# Antibody Fv variants against a bacterial arginine repressor

Target, a bacterial arginine repressor: MTKRERHEKIIEIIRGQAIRSQRELLTALSDQGVVVNQSSISRDLSELGLVKVSGVYRAPFLVPGESAMLDKLEIDTAGDHLIVLKTEVGQASMAGVAIDRARFSEVVGTIAGDDSIFVAVKGRAEQNRAIKKILQLFRIRVHSAS

Starting Fv, numbered sequentially along each chain: VH: EVQLVESGGGLVQPGGSLRLSCAASGFTSRLNMMHWVRQAPGKGLEWVGWIILHIGVTDYADSVKGRFTISADTSKNTAYLQMNSLRAEDTAVYYCARYEDYNAYWGQGTLVTVSS VL: DIQMTQSPSSLSASVGDRVTITCRASQDIYKFLAWYQQKPGKAPKLLIYSANTLQSGVPSRFSGSGSGTDFTLTISSLQPEDFATYYCQQYYSLLLTFGQGTKVEIK

A model of the two together, with the target as the first chain:
């Protein structure tokens, strides 16, 4: 089984069941005939950007209906080359992974702290486009306040 | 108290210009996004565009792109809709609207009439 | 752009009737759909967001269902104050779009 195939199985499992620990994930994979060690699973969770929400592993940026946990996102700019995102404490790495996975051509790179993400962009035009793509990616509070 | 107030509507000839204002108060949302929505007489709702007030990022419906510009004065927490090259089909009540904490807030609307 | 098609364009109903309004999106919008009520001369009022979540203060006779491309607003027992025009609206895209509206009239 390739890494890609294993990652698809992990996403399928966490979508279909409440997985609360790496041990529970290992058990669920084993029940489907997939045998991996815990160090591989720890790396897989990190690479997939999976985090716990209320004690359960979720992929909120990979499933569009899961955007509510970023409803407190702040977005600002610093000059023409930085986008600054503020999140709740402990959520910035999750948001940073989602941005990286999107592979936006406007984005040079990201750095995530506990509650903030700096997104480097190529210039002002790219900054404006990247902001729109980030908003679309998270769908945070883009309700038709109409 | 949360409030949105539109102003600046009126009668204008085709090809003319008009600027609408939307003053917001009582909002605490971190995103600070505001929308313009219009409704022609007897017709449905049409989204016009949005702005994030403090950073000036905007987007527009295809029907108004290139003719309308949304801007903001963050010191007054006010969004503006600059309408140029007006056409008869731009005749509508123009609302500003804002989403905060899963609620939608609307102003009372301001009427724009484009007629000879 | 994501097109939203409402059906019917209008309907006549009596107080106490069950009313069903449908909305179809031109592509998958997951559950990023809202329903609005508008009375003549008034701004729209949000009834339902996320396809099936009632806004605070909205009577329980209103309900929403669906996901993906097909959505339904139901009024289980129509009241006199429910005669209005209803709009669906998608917010999956930052380029927001409304359905054309459904006018609910007194029979």
């Amino acid at each position: 089984m390739t890494k890609r195939e294993r990652h698809e199985k992990i996403i399928e499992i966490i979508r279909g069941q409440a997985i609360r620990s790496q041990r529970e994930l290992l058990t669920a994979l084993s029940d489907q005939g997939v045998v991996v060690n815990q160090s591989s699973i720890s790396r897989d969770l990190s690479e997939l950007g999976l985090v716990k929400v209320s004690g359960v592993y979720r992929a909120p940026f990979l499933v569009p209906g899961e955007s509510a946990m970023l409803d407190k996102l702040e977005i600002d700019t610093a000059g023409d080359h930085l986008i600054v995102l503020k999140t709740e404490v402990g959520q910035a790495s999750m948001a940073g992974v989602a941005i990286d996975r999107a592979r936006f051509s406007e984005v040079v790179g990201t750095i995530a702290g506990d509650d903030s993400i700096f997104v480097a962009v190529k210039g002002r035009a790219e900054q404006n486009r990247a902001i729109k793509k980030i908003l679309q990616l998270f769908r945070i509070r883009v309700h038709s306040a109409s | 108290e949360v409030q949105l107030v539109e102003s600046g509507g009126g009668l204008v000839q085709p090809g003319g210009s008009l600027r609408l204002s939307c003053a917001a108060s009582g909002f605490t949302s971190r995103l600070n996004m505001m929308h313009w929505v219009r409704q022609a007489p007897g017709k449905g709702l049409e989204w016009v565009g949005w702005i994030i007030l403090h950073i000036g990022v905007t987007d527009y419906a295809d029907s108004v792109k290139g003719r309308f510009t949304i801007s903001a004065d963050t010191s007054k927490n006010t969004a503006y809709l600059q309408m140029n090259s007006l056409r008869a089909e731009d005749t509508a009540v123009y609302y500003c609207a804002r989403y905060e904490d899963y609620n939608a807030y609307w102003g009372q609307g301001t009427l724009v009439t484009v007629s000879s | 752009d994501i097109q939203m098609t409402q059906s019917p364009s209008s309907l006549s109903a009596s107080v106490g009737d069950r009313v069903t309004i449908t909305c179809r999106a031109s592509q998958d919008i997951y559950k990023f759909l809202a329903w609005y009520q508008q009375k003549p001369g008034k701004a729209p009022k949000l009834l339902i967001y996320s396809a099936n979540t009632l806004q605070s203060g909205v009577p329980s006779r209103f309900s929403g269902s669906g996901s993906g491309t097909d959505f339904t607003l139901t009024i289980s027992s129509l009241q006199p104050e429910d005669f209005a025009t209803y709009y669906c609206q998608q917010y999956y895209s930052l380029l927001l779009t409304f359905g054309q509206g459904t006018k609910v009239e007194i029979k």

All structures and binding outcomes below were computed predictions, not measurements.

## Heavy-chain His54Asn+Tyr102Asn

His54 in CDR-H2 hydrogen-bonded to the backbone of target Ile75, and Tyr102 in CDR-H3 lay against target Arg141. Versus the starting design, the double replacement was predicted to bind better, and it became the running best. Asn54 kept the hydrogen bond, while Asn102 had no stable partner. The contacts did not explain the gain, and neither replacement was tested alone.

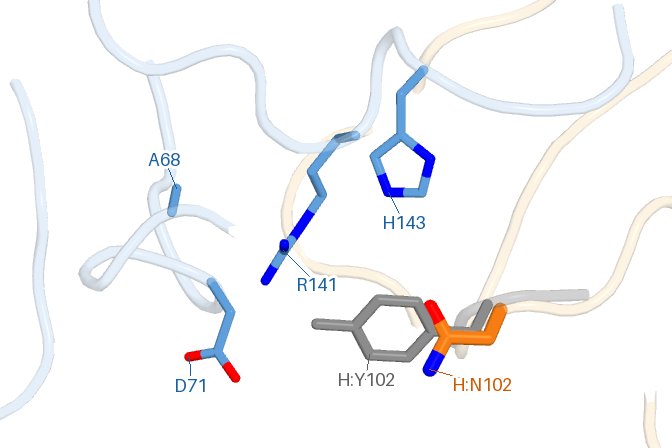
Heavy-chain Tyr102Asn, with the old side chain gray, the new one orange, and target Asp71, Arg141 and His143 blue. Each close-up shows one of several predicted models, with close polar atoms joined by dashes; the text goes by what most predictions agree on, which may be fewer bonds.

## Heavy-chain Tyr99Phe

Tyr99 in CDR-H3 touched target His143 and Ser144. Following Tyr99Phe, the Fv was expected to bind more tightly, and the replacement was kept. Phe99 rested on target Val142 and His143, so losing the hydroxyl may have let the ring settle against the nonpolar valine.

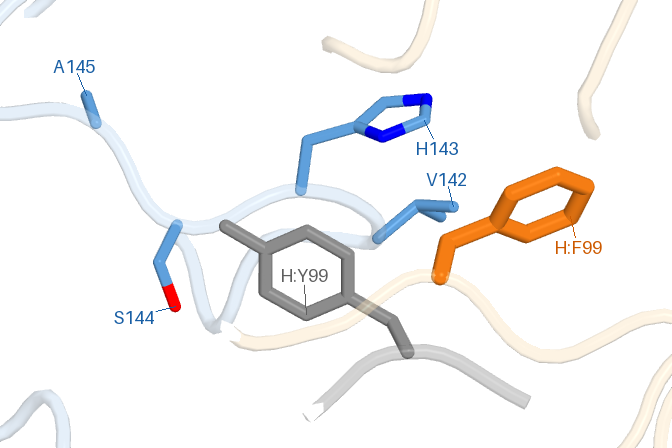
Heavy-chain Tyr99Phe beside target Val142, His143 and Ser144.

## Heavy-chain Asn54Trp

Asn54 supplied the hydrogen bond to the target's Ile75 backbone. Carrying Asn54Trp, the Fv attached less firmly in the model, so asparagine stayed. Trp54 only grazed Ile75, and heavy-chain Arg30 and Phe99 lost their packing against target Lys72 and Val142, respectively. The bulky indole probably fitted poorly where a smaller polar group could reach the backbone.

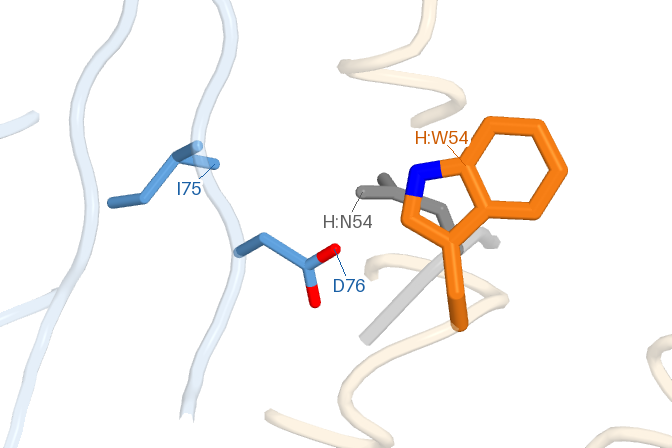
Heavy-chain Asn54Trp near target Ile75 and Asp76.

## Heavy-chain Arg30Val+Ile55Phe

Arg30 in CDR-H1 formed a salt bridge with target Glu74 and a hydrogen bond to the Lys72 backbone. Ile55 in CDR-H2 nestled among target Ile75, Asp76, Thr77 and Ile131. Per the model, the pair probably impaired recognition, and it was dropped. Val30 touched Glu74 but made neither polar interaction, Phe55 missed Ile131, and heavy-chain Asn54 lost its hydrogen bond. Either replacement could have been responsible.

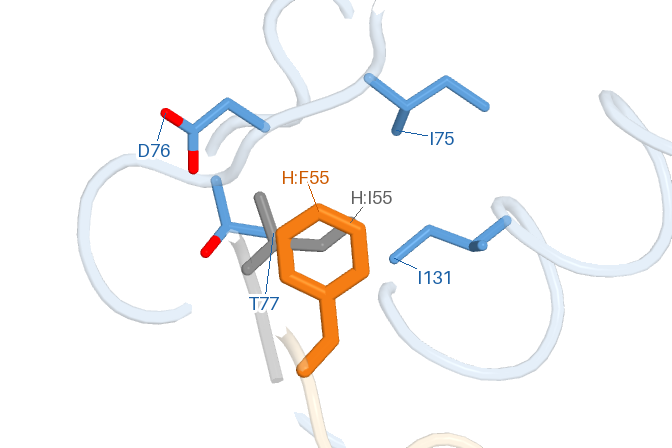
Heavy-chain Ile55Phe with target Ile75, Asp76, Thr77 and Ile131.

## Heavy-chain Trp50Ile+Phe99Leu

Trp50 in CDR-H2 leaned on target Lys132, and Phe99 on target Val142 and His143. Compared with the running best, this variant was predicted to reduce affinity sharply and was discarded. Ile50 made no lasting contact, Leu99 merely brushed target Arg141, and the Fv shifted, shedding several light-chain contacts. One or both aromatic rings may have helped hold its orientation.

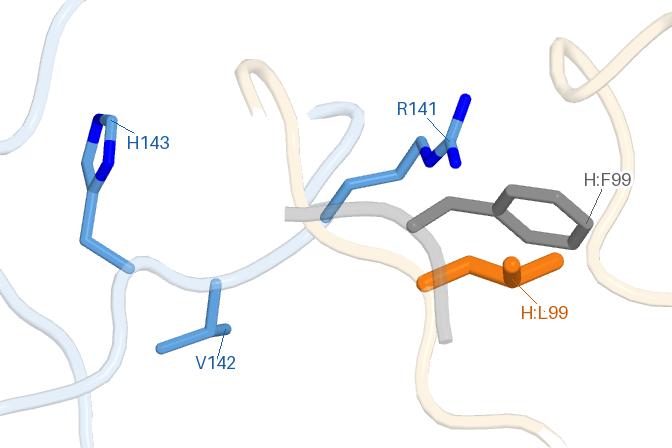
Heavy-chain Phe99Leu near target Arg141, Val142 and His143.

## Heavy-chain Arg30Lys+Asp59Thr

Arg30 engaged target Lys72 and Glu74, while Asp59 in CDR-H2 formed a salt bridge with target Lys132. The variant was modelled as binding worse than the running best and was not kept. Lys30 retained the Glu74 salt bridge but not the backbone hydrogen bond. Thr59 offered Lys132 a hydrogen bond without a countercharge, and heavy-chain Trp50 lost touch with that lysine. Both sites may have contributed.

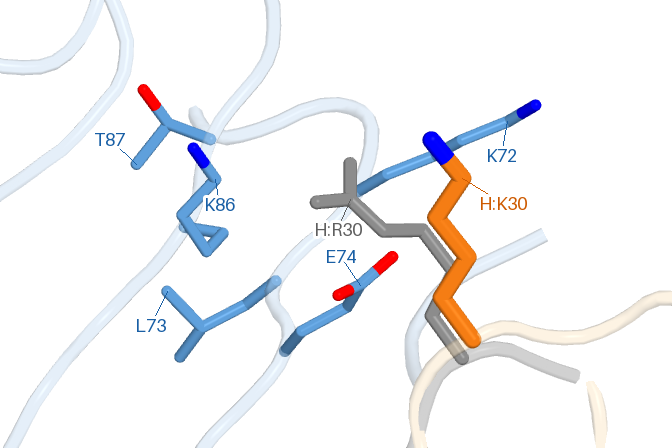
Heavy-chain Arg30Lys beside target Lys72 and Glu74.

## Light-chain Tyr92Glu

Tyr92 in CDR-L3 lay against target Arg139 and hydrogen-bonded to it, while its backbone bonded to target Gln136. Following Tyr92Glu, predicted binding was less tight, so tyrosine remained. Glu92 kept the backbone bond and gained a salt bridge with Arg139, but light-chain Leu94 came away from target Lys132. The charge pair apparently did not make up for the ring's packing.

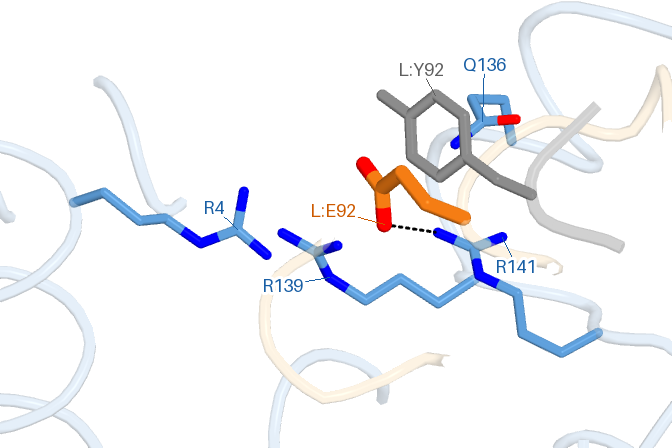
Light-chain Tyr92Glu with target Gln136 and Arg139.

## Light-chain Lys31Asp

Lys31 in CDR-L1 only skimmed target Gly65. With Lys31Asp, the Fv was expected to attach less firmly, and the replacement was dropped. Asp31 formed a salt bridge with target Arg141, but light-chain Asp28 and Tyr30 let go of target Arg4, and heavy-chain Trp50 of target Lys132. Those losses likely outweighed the new pairing.

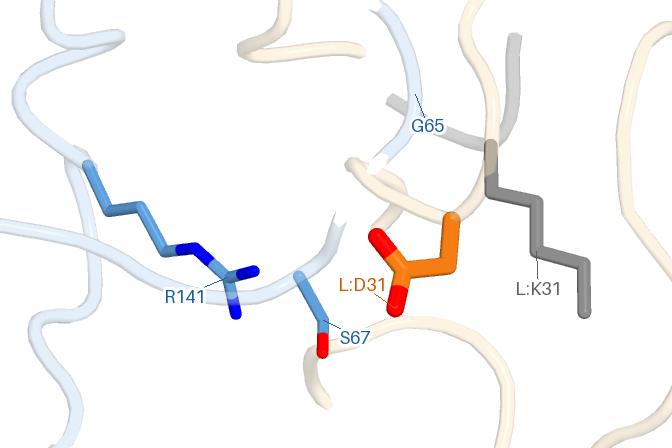
Light-chain Lys31Asp near target Gly65, Ser67 and Arg141.

## Heavy-chain Ala104Ser

Ala104 in CDR-H3 had marginal contact with target His143. Per the model, Ala104Ser probably left recognition intact, and the running best was unchanged. Ser104 found no consistent partner, suggesting that the added hydroxyl had little to act on.

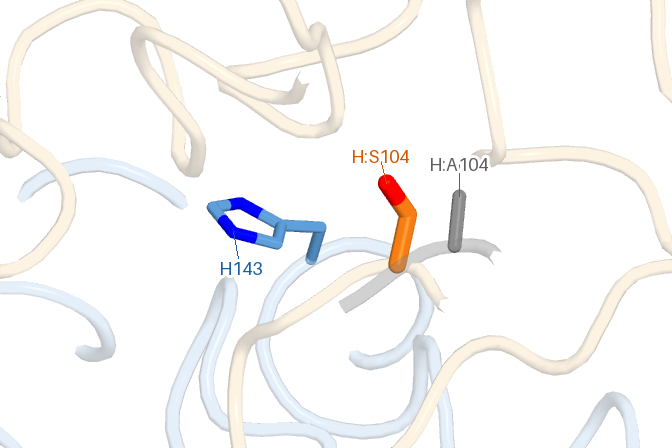
Heavy-chain Ala104Ser near target His143.

## Heavy-chain Asp59Thr

Asp59, the salt-bridge partner of target Lys132, was now replaced alone. Asp59Thr was predicted to reduce affinity relative to the running best, so aspartate stayed. Thr59 again hydrogen-bonded to the lysine, and the heavy-chain Trp50 contact again disappeared. A neutral hydroxyl seemed a poor substitute for the negative charge, even with heavy-chain Arg30 in place.

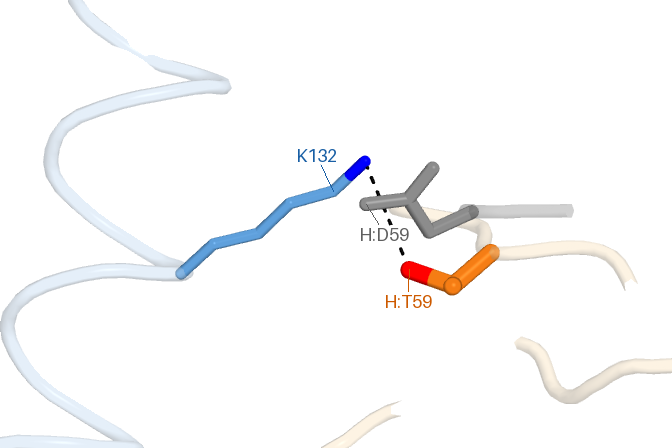
Heavy-chain Asp59Thr beside target Lys132.

## Heavy-chain Ile55Phe+Asn102Trp

Ile55 spanned the target's Ile75 to Thr77 strand and helical Ile131, while Asn102 lightly touched target Ser144 to Ser146. Versus the running best, the pair was computed to bind far worse and was discarded. Phe55 again missed Ile131, and Trp102 scarcely reached target Asp71. The Fv shifted, heavy-chain Arg30 traded target Glu74 for Asp76, and heavy-chain Asn54 lost its hydrogen bond. Added bulk at either site may have forced the move.

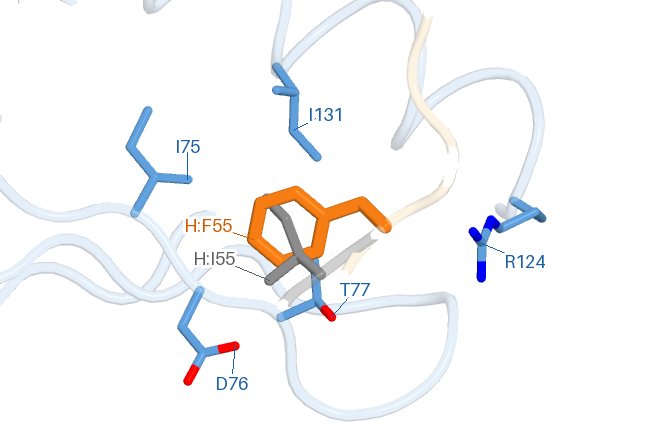
Heavy-chain Ile55Phe with target Ile75 to Thr77, Arg124 and Ile131.

## Light-chain Phe32Asn

Phe32 in CDR-L1 contacted target Gly65, Arg139 and Arg141. Following Phe32Asn, the Fv was predicted to bind more tightly and became the running best. Asn32 gave up that packing and hydrogen-bonded to the Gly65 backbone. A small amide plausibly suited this polar, arginine-flanked site better than a phenyl ring.

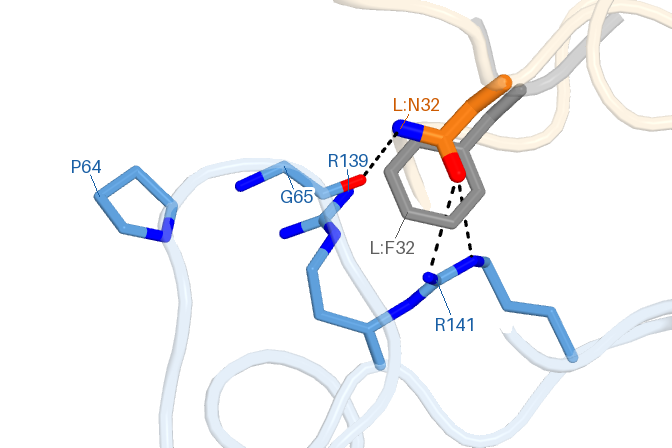
Light-chain Phe32Asn among target Pro64, Gly65, Arg139 and Arg141.

## Light-chain Asp28Val

Asp28 in CDR-L1 formed a salt bridge with target Arg4. Carrying Asp28Val, the modelled Fv attached less firmly, and the variant was set aside. Val28 hardly touched the arginine, making the lost charge pair the likely cause.

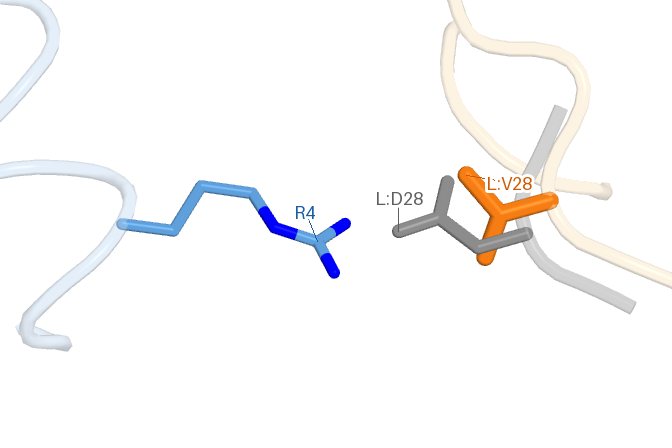
Light-chain Asp28Val beside target Arg4.

## Light-chain Asn52Ser

Asn52 in CDR-L2 had no persistent target contact. According to the model, Asn52Ser probably left recognition about the same, and it was not adopted. Ser52 also stayed clear of the target, which may explain the tolerance, although contacts with target Arg141 and His143 rearranged elsewhere.

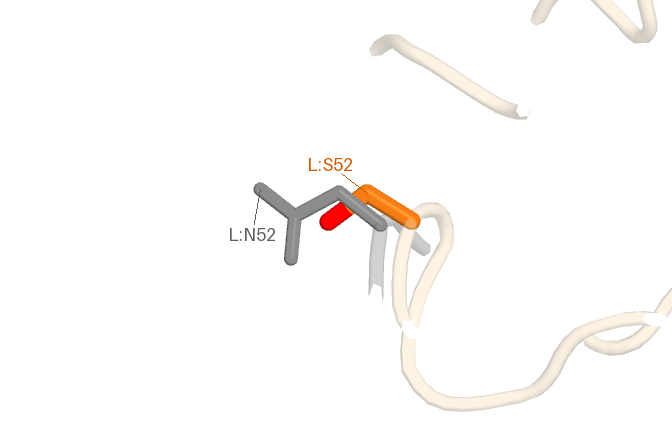
Light-chain Asn52Ser, with no target residue close enough to draw.

## Heavy-chain Asp59Tyr + light-chain Tyr92Glu

Heavy-chain Asp59 paired with target Lys132. Light-chain Tyr92 rested on target Arg139, to which its backbone now hydrogen-bonded. The combination was predicted to reduce affinity greatly and was dropped. Tyr59 made only glancing contact with Lys132, while Glu92 formed a salt bridge with Arg139. The light-chain Asp28 bridge to target Arg4 was also lost. Single replacements at both positions had been unfavorable, so the costs may have accumulated.

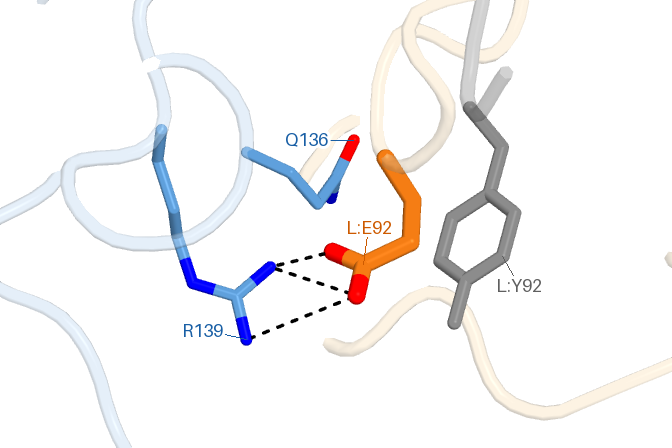
Light-chain Tyr92Glu near target Gln136 and Arg139.

## Light-chain Tyr92Met

Tyr92 held target Arg139 through packing and a backbone hydrogen bond. Following Tyr92Met, binding was expected to be less tight, and tyrosine was retained. Met92 still lay against Arg139, but its backbone bonded to target Gln136 instead. A flexible thioether may have supported the arginine less well than a flat ring.

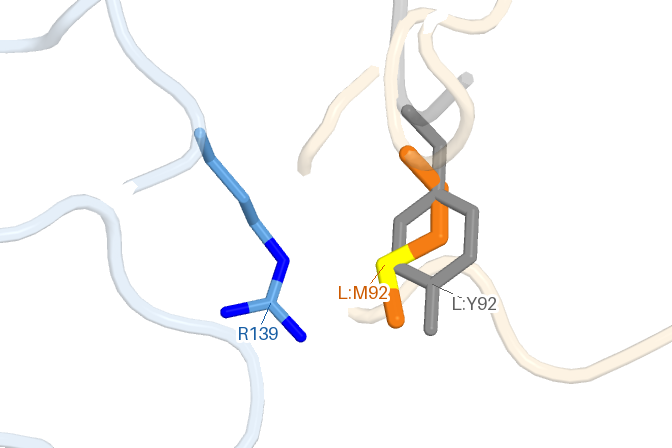
Light-chain Tyr92Met beside target Arg139.

## Heavy-chain His54Asn+Tyr99Phe+Tyr102Asn + light-chain Phe32Asn

The overall best design carried these replacements and was predicted to bind far better than the start, with a confidently modelled interface.

Final sequence: VH: EVQLVESGGGLVQPGGSLRLSCAASGFTSRLNMMHWVRQAPGKGLEWVGWIILNIGVTDYADSVKGRFTISADTSKNTAYLQMNSLRAEDTAVYYCARFEDNNAYWGQGTLVTVSS VL: DIQMTQSPSSLSASVGDRVTITCRASQDIYKNLAWYQQKPGKAPKLLIYSANTLQSGVPSRFSGSGSGTDFTLTISSLQPEDFATYYCQQYYSLLLTFGQGTKVEIK

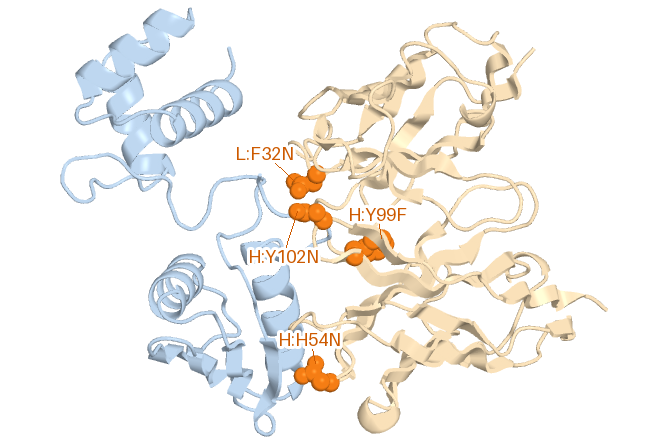
The final complex, with the target pale blue, the Fv pale orange and the replaced side chains as orange spheres.

## What the predictions favored

On the heavy chain, the predictions favored complementary charges: Arg30 facing target Glu74, and Asp59 facing target Lys132. They also favored a compact polar residue at 54 for the target's Ile75 backbone, aliphatic Ile55 reaching target Ile131, and Phe99 against target Val142. Heavy-chain Trp50 covered target Lys132, and heavy-chain Leu31 met the target's nonpolar Ile75, Leu135 and Ile140.

On the light chain, they favored acidic Asp28 for target Arg4, the Asn32 amide for the target's Gly65 backbone, and aromatic Tyr92 against target Arg139. Serine was tolerated at light-chain 52 and heavy-chain 104.

They disfavored removing established salt bridges, adding new ones at the expense of existing contacts, and placing tryptophan at heavy-chain 54. Phenylalanine at heavy-chain 55, tryptophan at 102 and loss of the rings at 50 and 99 also looked best avoided, although these appeared only in paired replacements.